The target is a bacterial acyl-CoA thioesterase.

Target sequence: METQPVRVDDIDDLGHVNTVVYLRWVQDVAAAHWESATSPAERADIGWVVLRQEIDYKHPARPGDDVIGRTWVGRPSAATFERHTEILRARDQRVLARARSLWCPVHPGTGRLRRIDSTLHDRFYAH

Starting minibinder sequence: LDPPKNMKIIIRLLPDKDGELKYVINLFVEFPDGSKKYDGGPMSDSYEEALDNLKALVEKFLQ

This is the structural model for those sequences.
Amino acid sequence: METQPVRVDDIDDLGHVNTVVYLRWVQDVAAAHWESATSPAERADIGWVVLRQEIDYKHPARPGDDVIGRTWVGRPSAATFERHTEILRARDQRVLARARSLWCPVHPGTGRLRRIDSTLHDRFYAH
Amino acid sequence: LDPPKNMKIIIRLLPDKDGELKYVINLFVEFPDGSKKYDGGPMSDSYEEALDNLKALVEKFLQ
């Protein structure tokens, strides 16, 4: 779980954090989780393609807020890997956004589908 | 115009008519007065390009 400050440059013309920034936070939390569970050699051997990204924007983050990304994995399948992410305001833990991400593992050089096996699954659940 | 009450964004990787994978964006916005708007941005070849297009779409939409 990582705390990240809301920066001034993240704010849209309405005084709210830009929606794309939420998706960047979702991506950053997922990448951090993946990197914490893998070696550089393993990361070079497995690429990830986003098949679907859904985000529900619940409440605005504002300048001066700190946000926390919380992420966990759902049930794996042979073809896809489901990830859930919540973006929370640190001071009261209010959910600012919820994201559901569907990822497909691929061979980085060819983009061909690869399998998700129990070793890969166990690495995500270990964190 | 009041800020949105709810916003939902879906980004999907889908084949086009030629079988090439493209990212498609769907933006759903609900305002406090109950009105709703829906828009889609241009298709894109990468997730990073899709995020850039989403930013532009949201900015244009809320002007």

All structures and changes in binding described here are computed predictions, and none has been checked by experiment.

## Mutant 1: position 9

Gain, loss or no change from Ile9→Glu in the binder?

Prediction: Loss. In the parent sequence, the best design so far, Ile9 sits on the first strand, pairs its backbone with target Ile55 and rests against target Thr19 and Ile55. The mutant cannot be placed reliably on the target, perhaps because partly burying a charge here is costly.

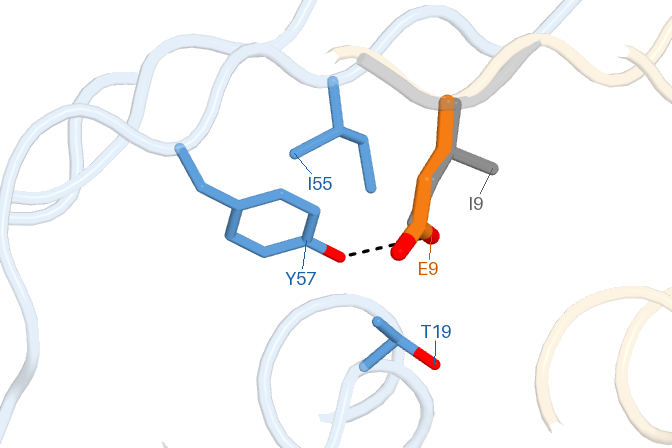
Ile9→Glu beside target Thr19, Ile55 and Tyr57, with the old side chain gray, the new one orange and target residues blue. Throughout, dashed lines are the polar contacts of just the one model drawn; the description keeps to bonds found in a majority of the models.

## Mutant 2: position 9

After Ile9→Tyr, does the binder attach better than before?

Prediction: No, it attaches less well. No convincing complex emerges. Tyrosine is uncharged, but its large ring may fit poorly where isoleucine meets target Thr19 and Ile55.

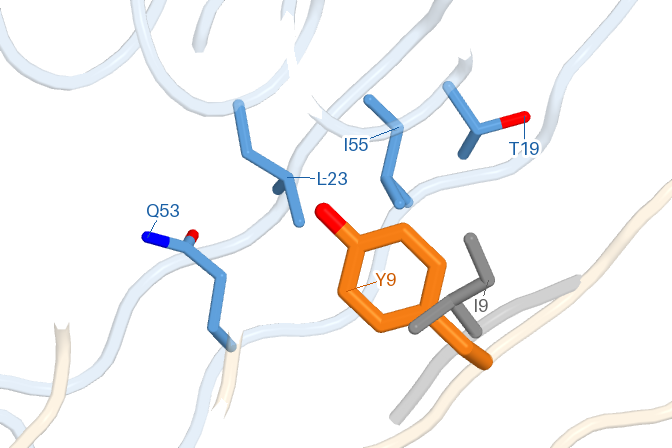
Ile9→Tyr overlaid on the parent's pose, with target Thr19, Leu23, Gln53 and Ile55.

## Mutant 3: positions 8, 9, 13 and 59

Is the mutant with Lys8→Val, Ile9→Val, Leu13→Ser and Glu59→Gln an improvement or a regression?

Prediction: A large regression. The parent's Lys8, Ile9 and Leu13 line up against target Asp56, Ile55 and Leu51, while Glu59, on the binder's helix, has no steady partner. With four substitutions and an uncertain bound structure, no single change can be blamed.

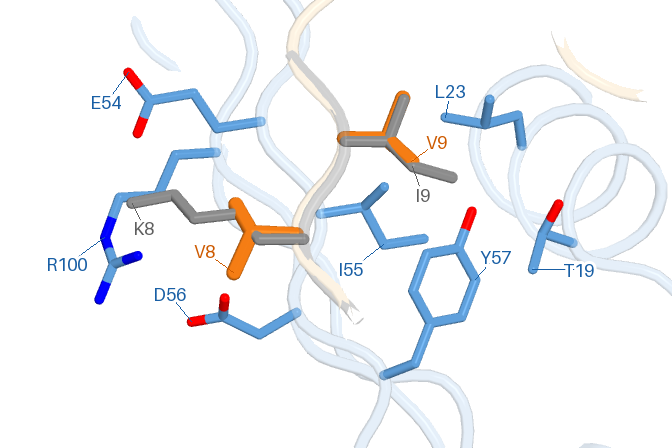
Ile9→Val and Lys8→Val, with target residues including Thr19, Ile55, Asp56 and Tyr57.

## Mutant 4: position 11

Gain, loss or no change from Ile11→Val?

Prediction: Loss. Ile11, on the binder's first strand, hydrogen-bonds to target Gln53 backbone to backbone. Valine could do the same, so that contact does not explain why the mutant lacks a dependable binding mode.

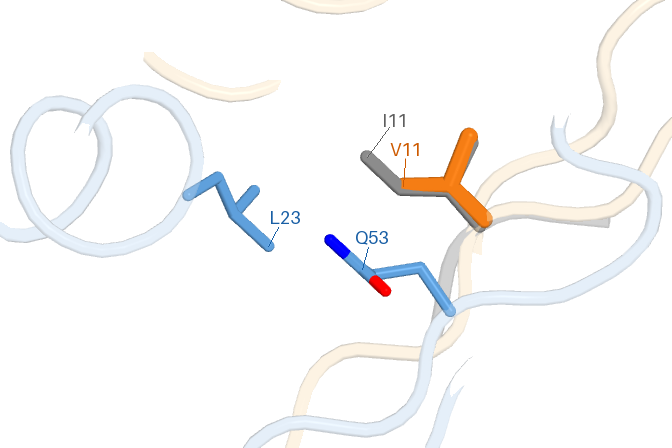
Ile11→Val near target Leu23 and Gln53.

## Mutant 5: position 9

Does Ile9→Val alone make the binder attach better?

Prediction: Yes, much better. Valine keeps the backbone bond and packing with target Ile55, but leans on target Tyr57 in place of Thr19. On the binder's helix, Leu51 also picks up target Val20. Both side chains suit a strand, and trimming one carbon may let this particular binder settle more comfortably. Mutant 3's loss therefore seems to involve its other substitutions. This mutant becomes the parent sequence.

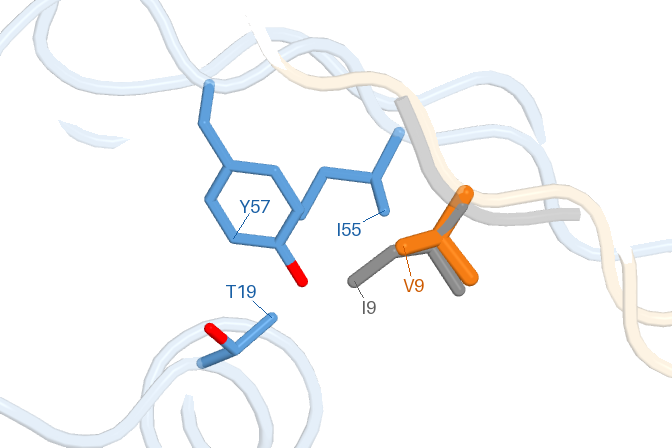
Ile9→Val with target Thr19, Ile55 and Tyr57.

## Mutant 6: positions 9, 10, 55 and 62

Do Val9→Leu, Ile10→Leu, Lys55→Glu and Leu62→Met add up to an improvement or a regression?

Prediction: A large regression. In the parent, Val9 touches target Ile55 and Tyr57, Ile10 lies against target Arg52 and Glu54, and the helix residues Lys55 and Leu62 meet target Asn18 and Leu14. The mutant's placement is unresolved. Leucine favors strands less than valine or isoleucine does, which may contribute.

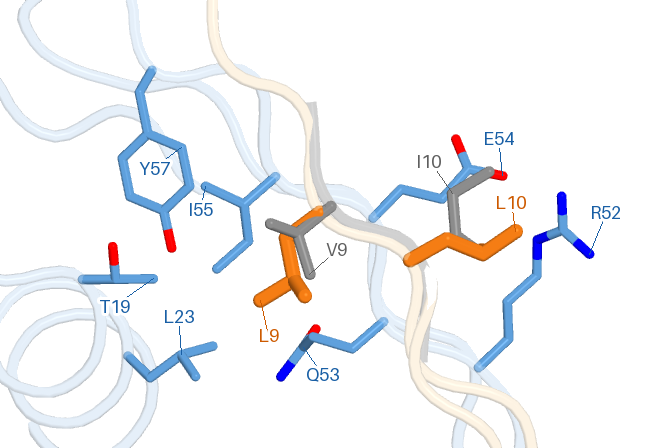
Val9→Leu and Ile10→Leu, with target residues including Arg52, Glu54, Ile55 and Tyr57.

## Mutant 7: positions 25, 26, 40 and 59

Gain, loss or no change from Ile25→Lys, Asn26→Glu, Gly40→Asp and Glu59→Lys?

Prediction: Loss. Positions 25, 26 and 40, on the binder's second and third strands, make no lasting target contact before or after, and the new Lys59 only grazes target Asp13. Binder Leu51 loses target Val20, so the new charges may act indirectly, by disturbing the binder's own fold.

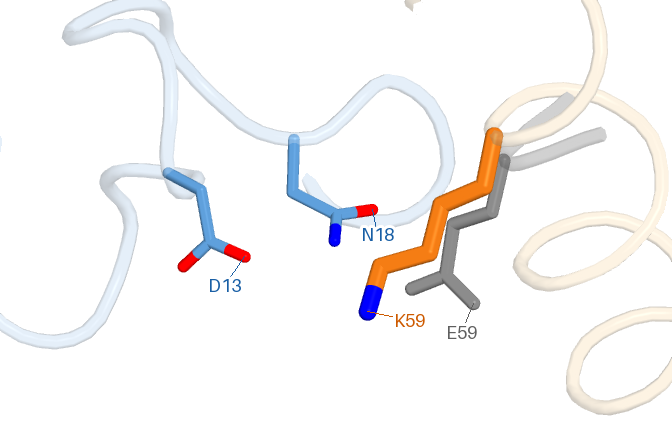
Glu59→Lys near target Asp13 and Asn18.

## Mutant 8: positions 9, 11, 13 and 23

With Val9→Lys, Ile11→His, Leu13→Glu and Tyr23→Arg, does the binder attach better?

Prediction: No, far less well. The parent's residues 9, 11 and 13 pair with the backbone of target Ile55, Gln53 and Leu51, and its second-strand Tyr23 bonds to the backbone of target Val50. No trustworthy complex is found, plausibly because so many polar replacements undermine the strand pairing.

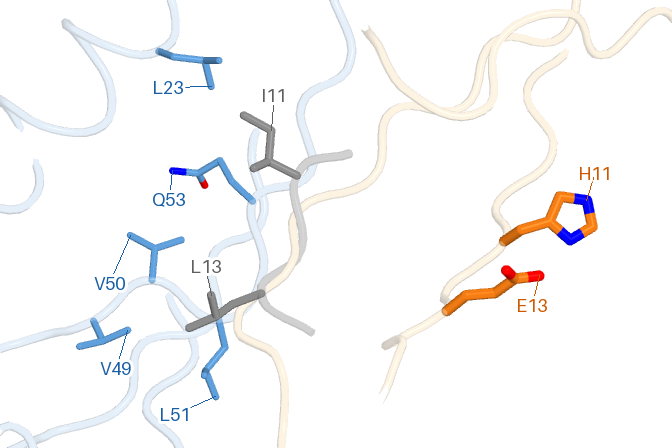
Leu13→Glu and Ile11→His overlaid on the parent's pose, with target Leu23, Val49, Val50, Leu51 and Gln53.

## Mutant 9: positions 10, 47, 54 and 58

Is combining Ile10→Glu, Tyr47→Val, Leu54→Thr and Val58→Thr an improvement or a regression?

Prediction: A large regression. Along the parent's helix, Tyr47, Leu54 and Val58 cover target Val50, Val20 and Thr19, and Tyr47 hydrogen-bonds to target Gln53. The mutant has no clear docking position. Smaller or more polar side chains probably weaken this face, and Glu10 may be repelled by target Glu54.

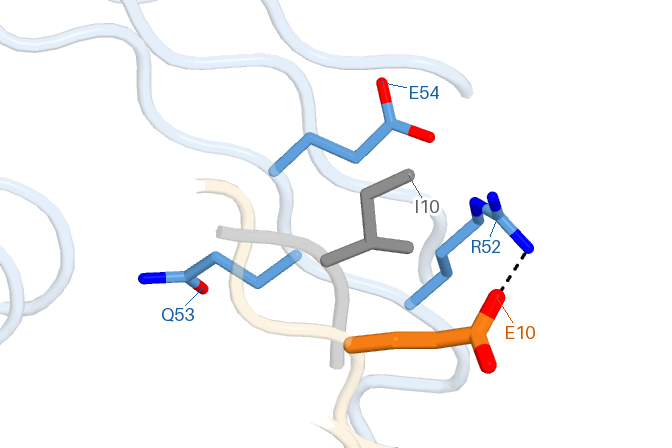
Ile10→Glu with target Arg52, Gln53 and Glu54.

## Mutant 10: position 55

Gain, loss or no change from Lys55→Asp?

Prediction: Essentially no change. On the binder's helix, lysine rests against target Asn18, whereas aspartate hydrogen-bonds to it and touches target Val20. The new bond may only repay the cost of stripping water from the carboxylate. The parent sequence keeps Lys55.

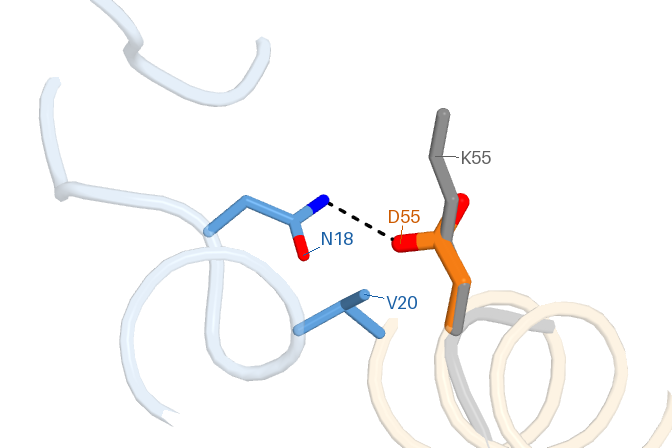
Lys55→Asp with target Asn18 and Val20.

## Mutant 11: position 13

Does the binder hold the target better after Leu13→Glu?

Prediction: No, it holds far less well. Binder Leu13 both pairs with the backbone of target Leu51 and packs against it. With glutamate, the bound arrangement becomes uncertain, suggesting that this end of the strand needs a nonpolar side chain.

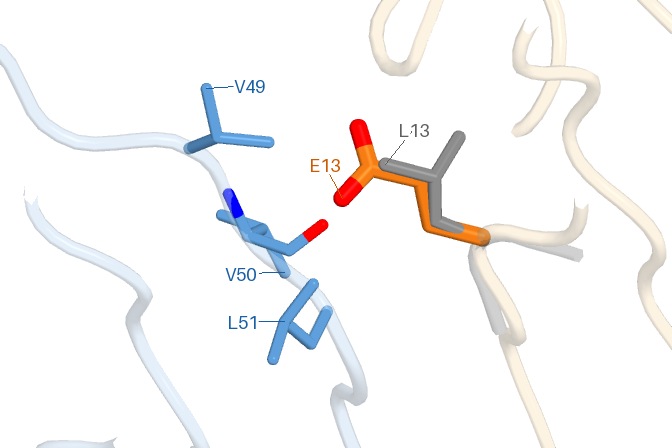
Leu13→Glu overlaid on the parent's pose, with target Val49, Val50 and Leu51.

## Mutant 12: positions 6, 9, 10 and 51

Are Asn6→Trp, Val9→Met, Ile10→Thr and Leu51→Tyr together an improvement or a regression?

Prediction: A large regression. The parent's Asn6 only brushes target Tyr57 and Lys58, but Val9 and Ile10 are central to the paired strand, and binder Leu51 nestles against target Val20 and Leu23. Added bulk may crowd the interface, though without a reliable structure the cause stays open.

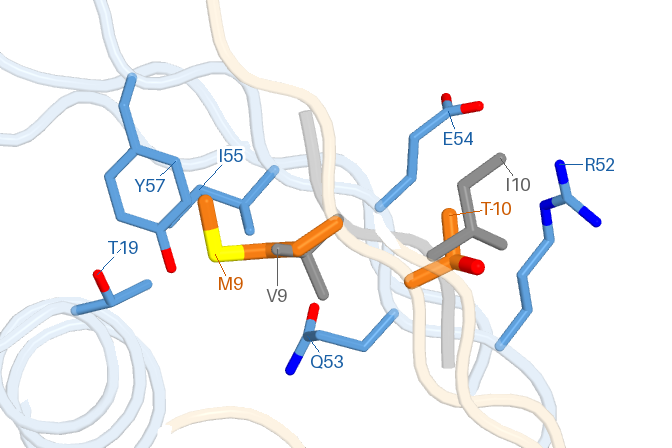
Val9→Met and Ile10→Thr overlaid on the parent's pose, with target residues including Arg52, Glu54, Ile55 and Tyr57.

## Mutant 13: position 2

Gain, loss or no change from Asp2→Arg?

Prediction: No real change. Neither side chain in the binder's opening loop engages the target steadily, which may be why reversing the charge matters little. Neighboring Leu1 gains a contact with target Leu14, but the substitution is not carried forward.

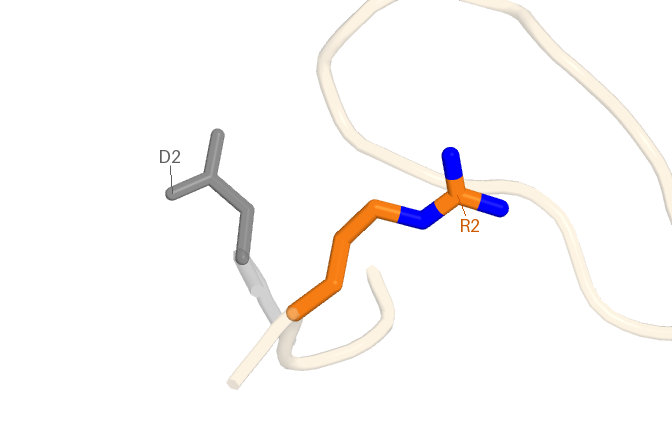
Asp2→Arg, with no target residue near enough to draw.

## Mutant 14: positions 10, 13, 47 and 59

After Ile10→Leu, Leu13→Ile, Tyr47→Ile and Glu59→Leu, does the binder attach better?

Prediction: No, much less well. The first two reshape side chains that meet target Arg52, Glu54 and Leu51, and the third removes the tyrosine that bonds to target Gln53. Binder Glu59 has no stable contact to lose. No well-defined complex results, so hydrophobic character alone appears insufficient.

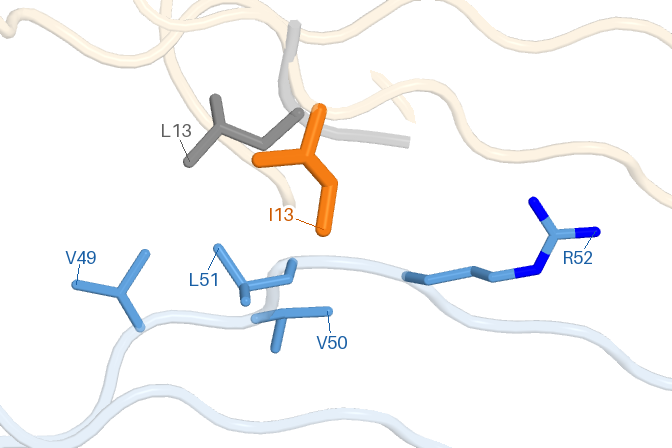
Leu13→Ile overlaid on the parent's pose, with target Val49, Val50, Leu51 and Arg52.

## Mutant 15: positions 11, 12, 42 and 55

Is the mutant with Ile11→Thr, Arg12→Glu, Pro42→His and Lys55→Asp an improvement or a regression?

Prediction: An improvement. Binder Arg12 holds a positive charge close to target Arg52, and Glu12 replaces that pairing with a salt bridge. Binder Asp55 stays against target Asn18 and hydrogen-bonds to target Thr19 and the backbone of Thr19 and Val20. Thr11 keeps the backbone bond to target Gln53, while His42, on the third strand, has no steady partner.

Elsewhere, binder Asn6 gains a backbone bond with target Tyr57, and Tyr47 settles against target Gln53. Binder Val9 and Leu62 lose their packing with target Ile55 and Leu14. The salt bridge is an appealing explanation, since Lys55→Asp alone is neutral, but no mutant isolates it. All four substitutions enter the parent sequence.

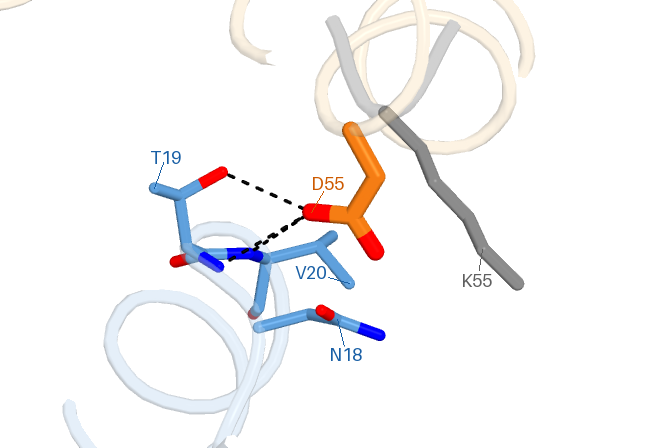
Lys55→Asp with target Asn18, Thr19 and Val20.

## Mutant 16: positions 1, 2, 9 and 11

Gain, loss or no change from Leu1→Pro, Asp2→Arg, Val9→Ile and Thr11→Ile?

Prediction: Gain. Where binder Leu1 merely skims target His16, Pro1 hydrogen-bonds through its backbone to target Thr19. The previously unengaged position 2 now lies against target His16 and Pro60, despite the like charge of target Arg62 nearby. Ile9 and Ile11 preserve the strand pairing. Binder Leu54 gains target Val20, while Asp55 gives up its bond to the side chain of target Thr19.

In earlier parents, Arg2 alone is neutral and valine beats isoleucine at position 9, so these effects may depend on context, and the credit cannot be divided. This becomes the parent sequence.

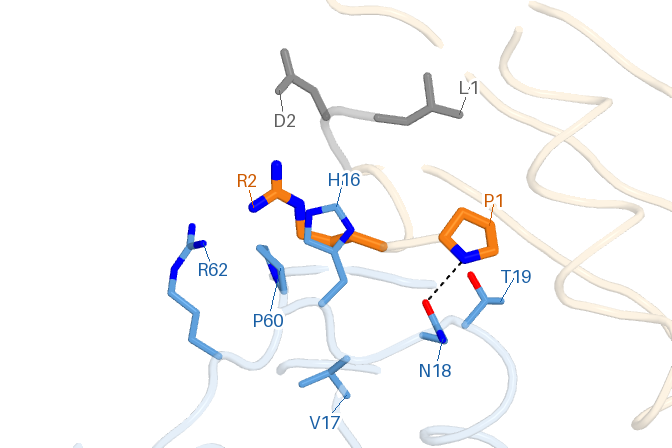
Asp2→Arg and Leu1→Pro, with the old binder overlaid on the new pose beside target His16, Val17, Asn18, Thr19, Pro60 and Arg62.

## Mutant 17: position 8

Does Lys8→Asn make the binder attach better?

Prediction: No, far less well. Lys8, on the binder's first strand, forms a salt bridge with target Glu54 and lies against target Asp56. Asparagine hydrogen-bonds to both and to the backbone of target Ile55, but these bonds apparently cannot replace a positive charge beside two acids. Binder Pro1 and Arg2 also lose hold of target Thr19 and His16. Lys8 stays.

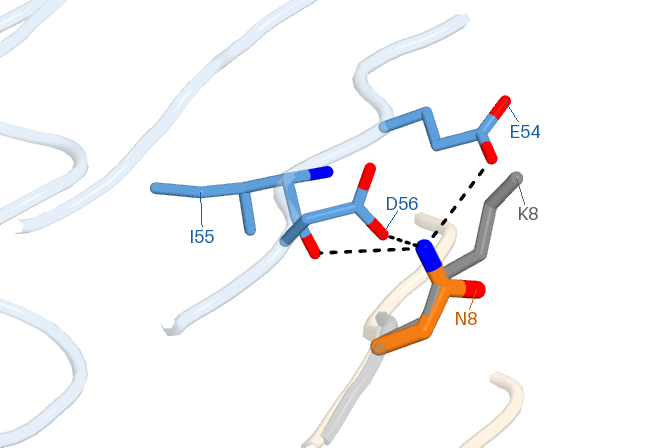
Lys8→Asn with target Glu54, Ile55 and Asp56.

## What the predictions favor

Mutant 16 is the best design overall, with far better predicted binding than the start. Its net substitutions are Leu1→Pro, Asp2→Arg, Arg12→Glu, Pro42→His and Lys55→Asp.

Final sequence: PRPPKNMKIIIELLPDKDGELKYVINLFVEFPDGSKKYDGGHMSDSYEEALDNLDALVEKFLQ

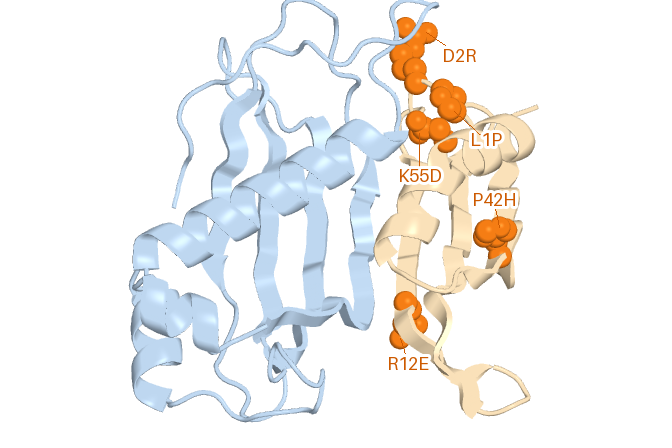
The final complex, with the target pale blue, the binder pale orange and side chains that differ from the start as orange spheres.

The predictions favor a binder whose first strand, residues 6 to 13, pairs with the target's strand from Leu51 to Tyr57. Binder position 9 suits valine or isoleucine, with valine well ahead in the only direct comparison. Isoleucine beats valine at 11, and the best design keeps Ile10 and Leu13. The favored charges complement the target's: binder Lys8 beside target Glu54 and Asp56 and, on less direct evidence, binder Glu12 beside target Arg52.

The binder's helix supplies a second modelled surface. Tyr47 offers a ring and a hydrogen bond to target Val50 and Gln53, the nonpolar Leu51, Leu54 and Val58 cover target Thr19, Val20 and Leu23, and Asp55 accepts hydrogen bonds from the target's backbone. Binder Tyr23 and the opening loop extend the interface at either end.

The predictions argue against glutamate or tyrosine at binder position 9, glutamate at 13, and trading Lys8 for asparagine. More tentatively, since these changes come in groups, they also disfavor making the helix face smaller and more polar, or adding charges to the supporting strands.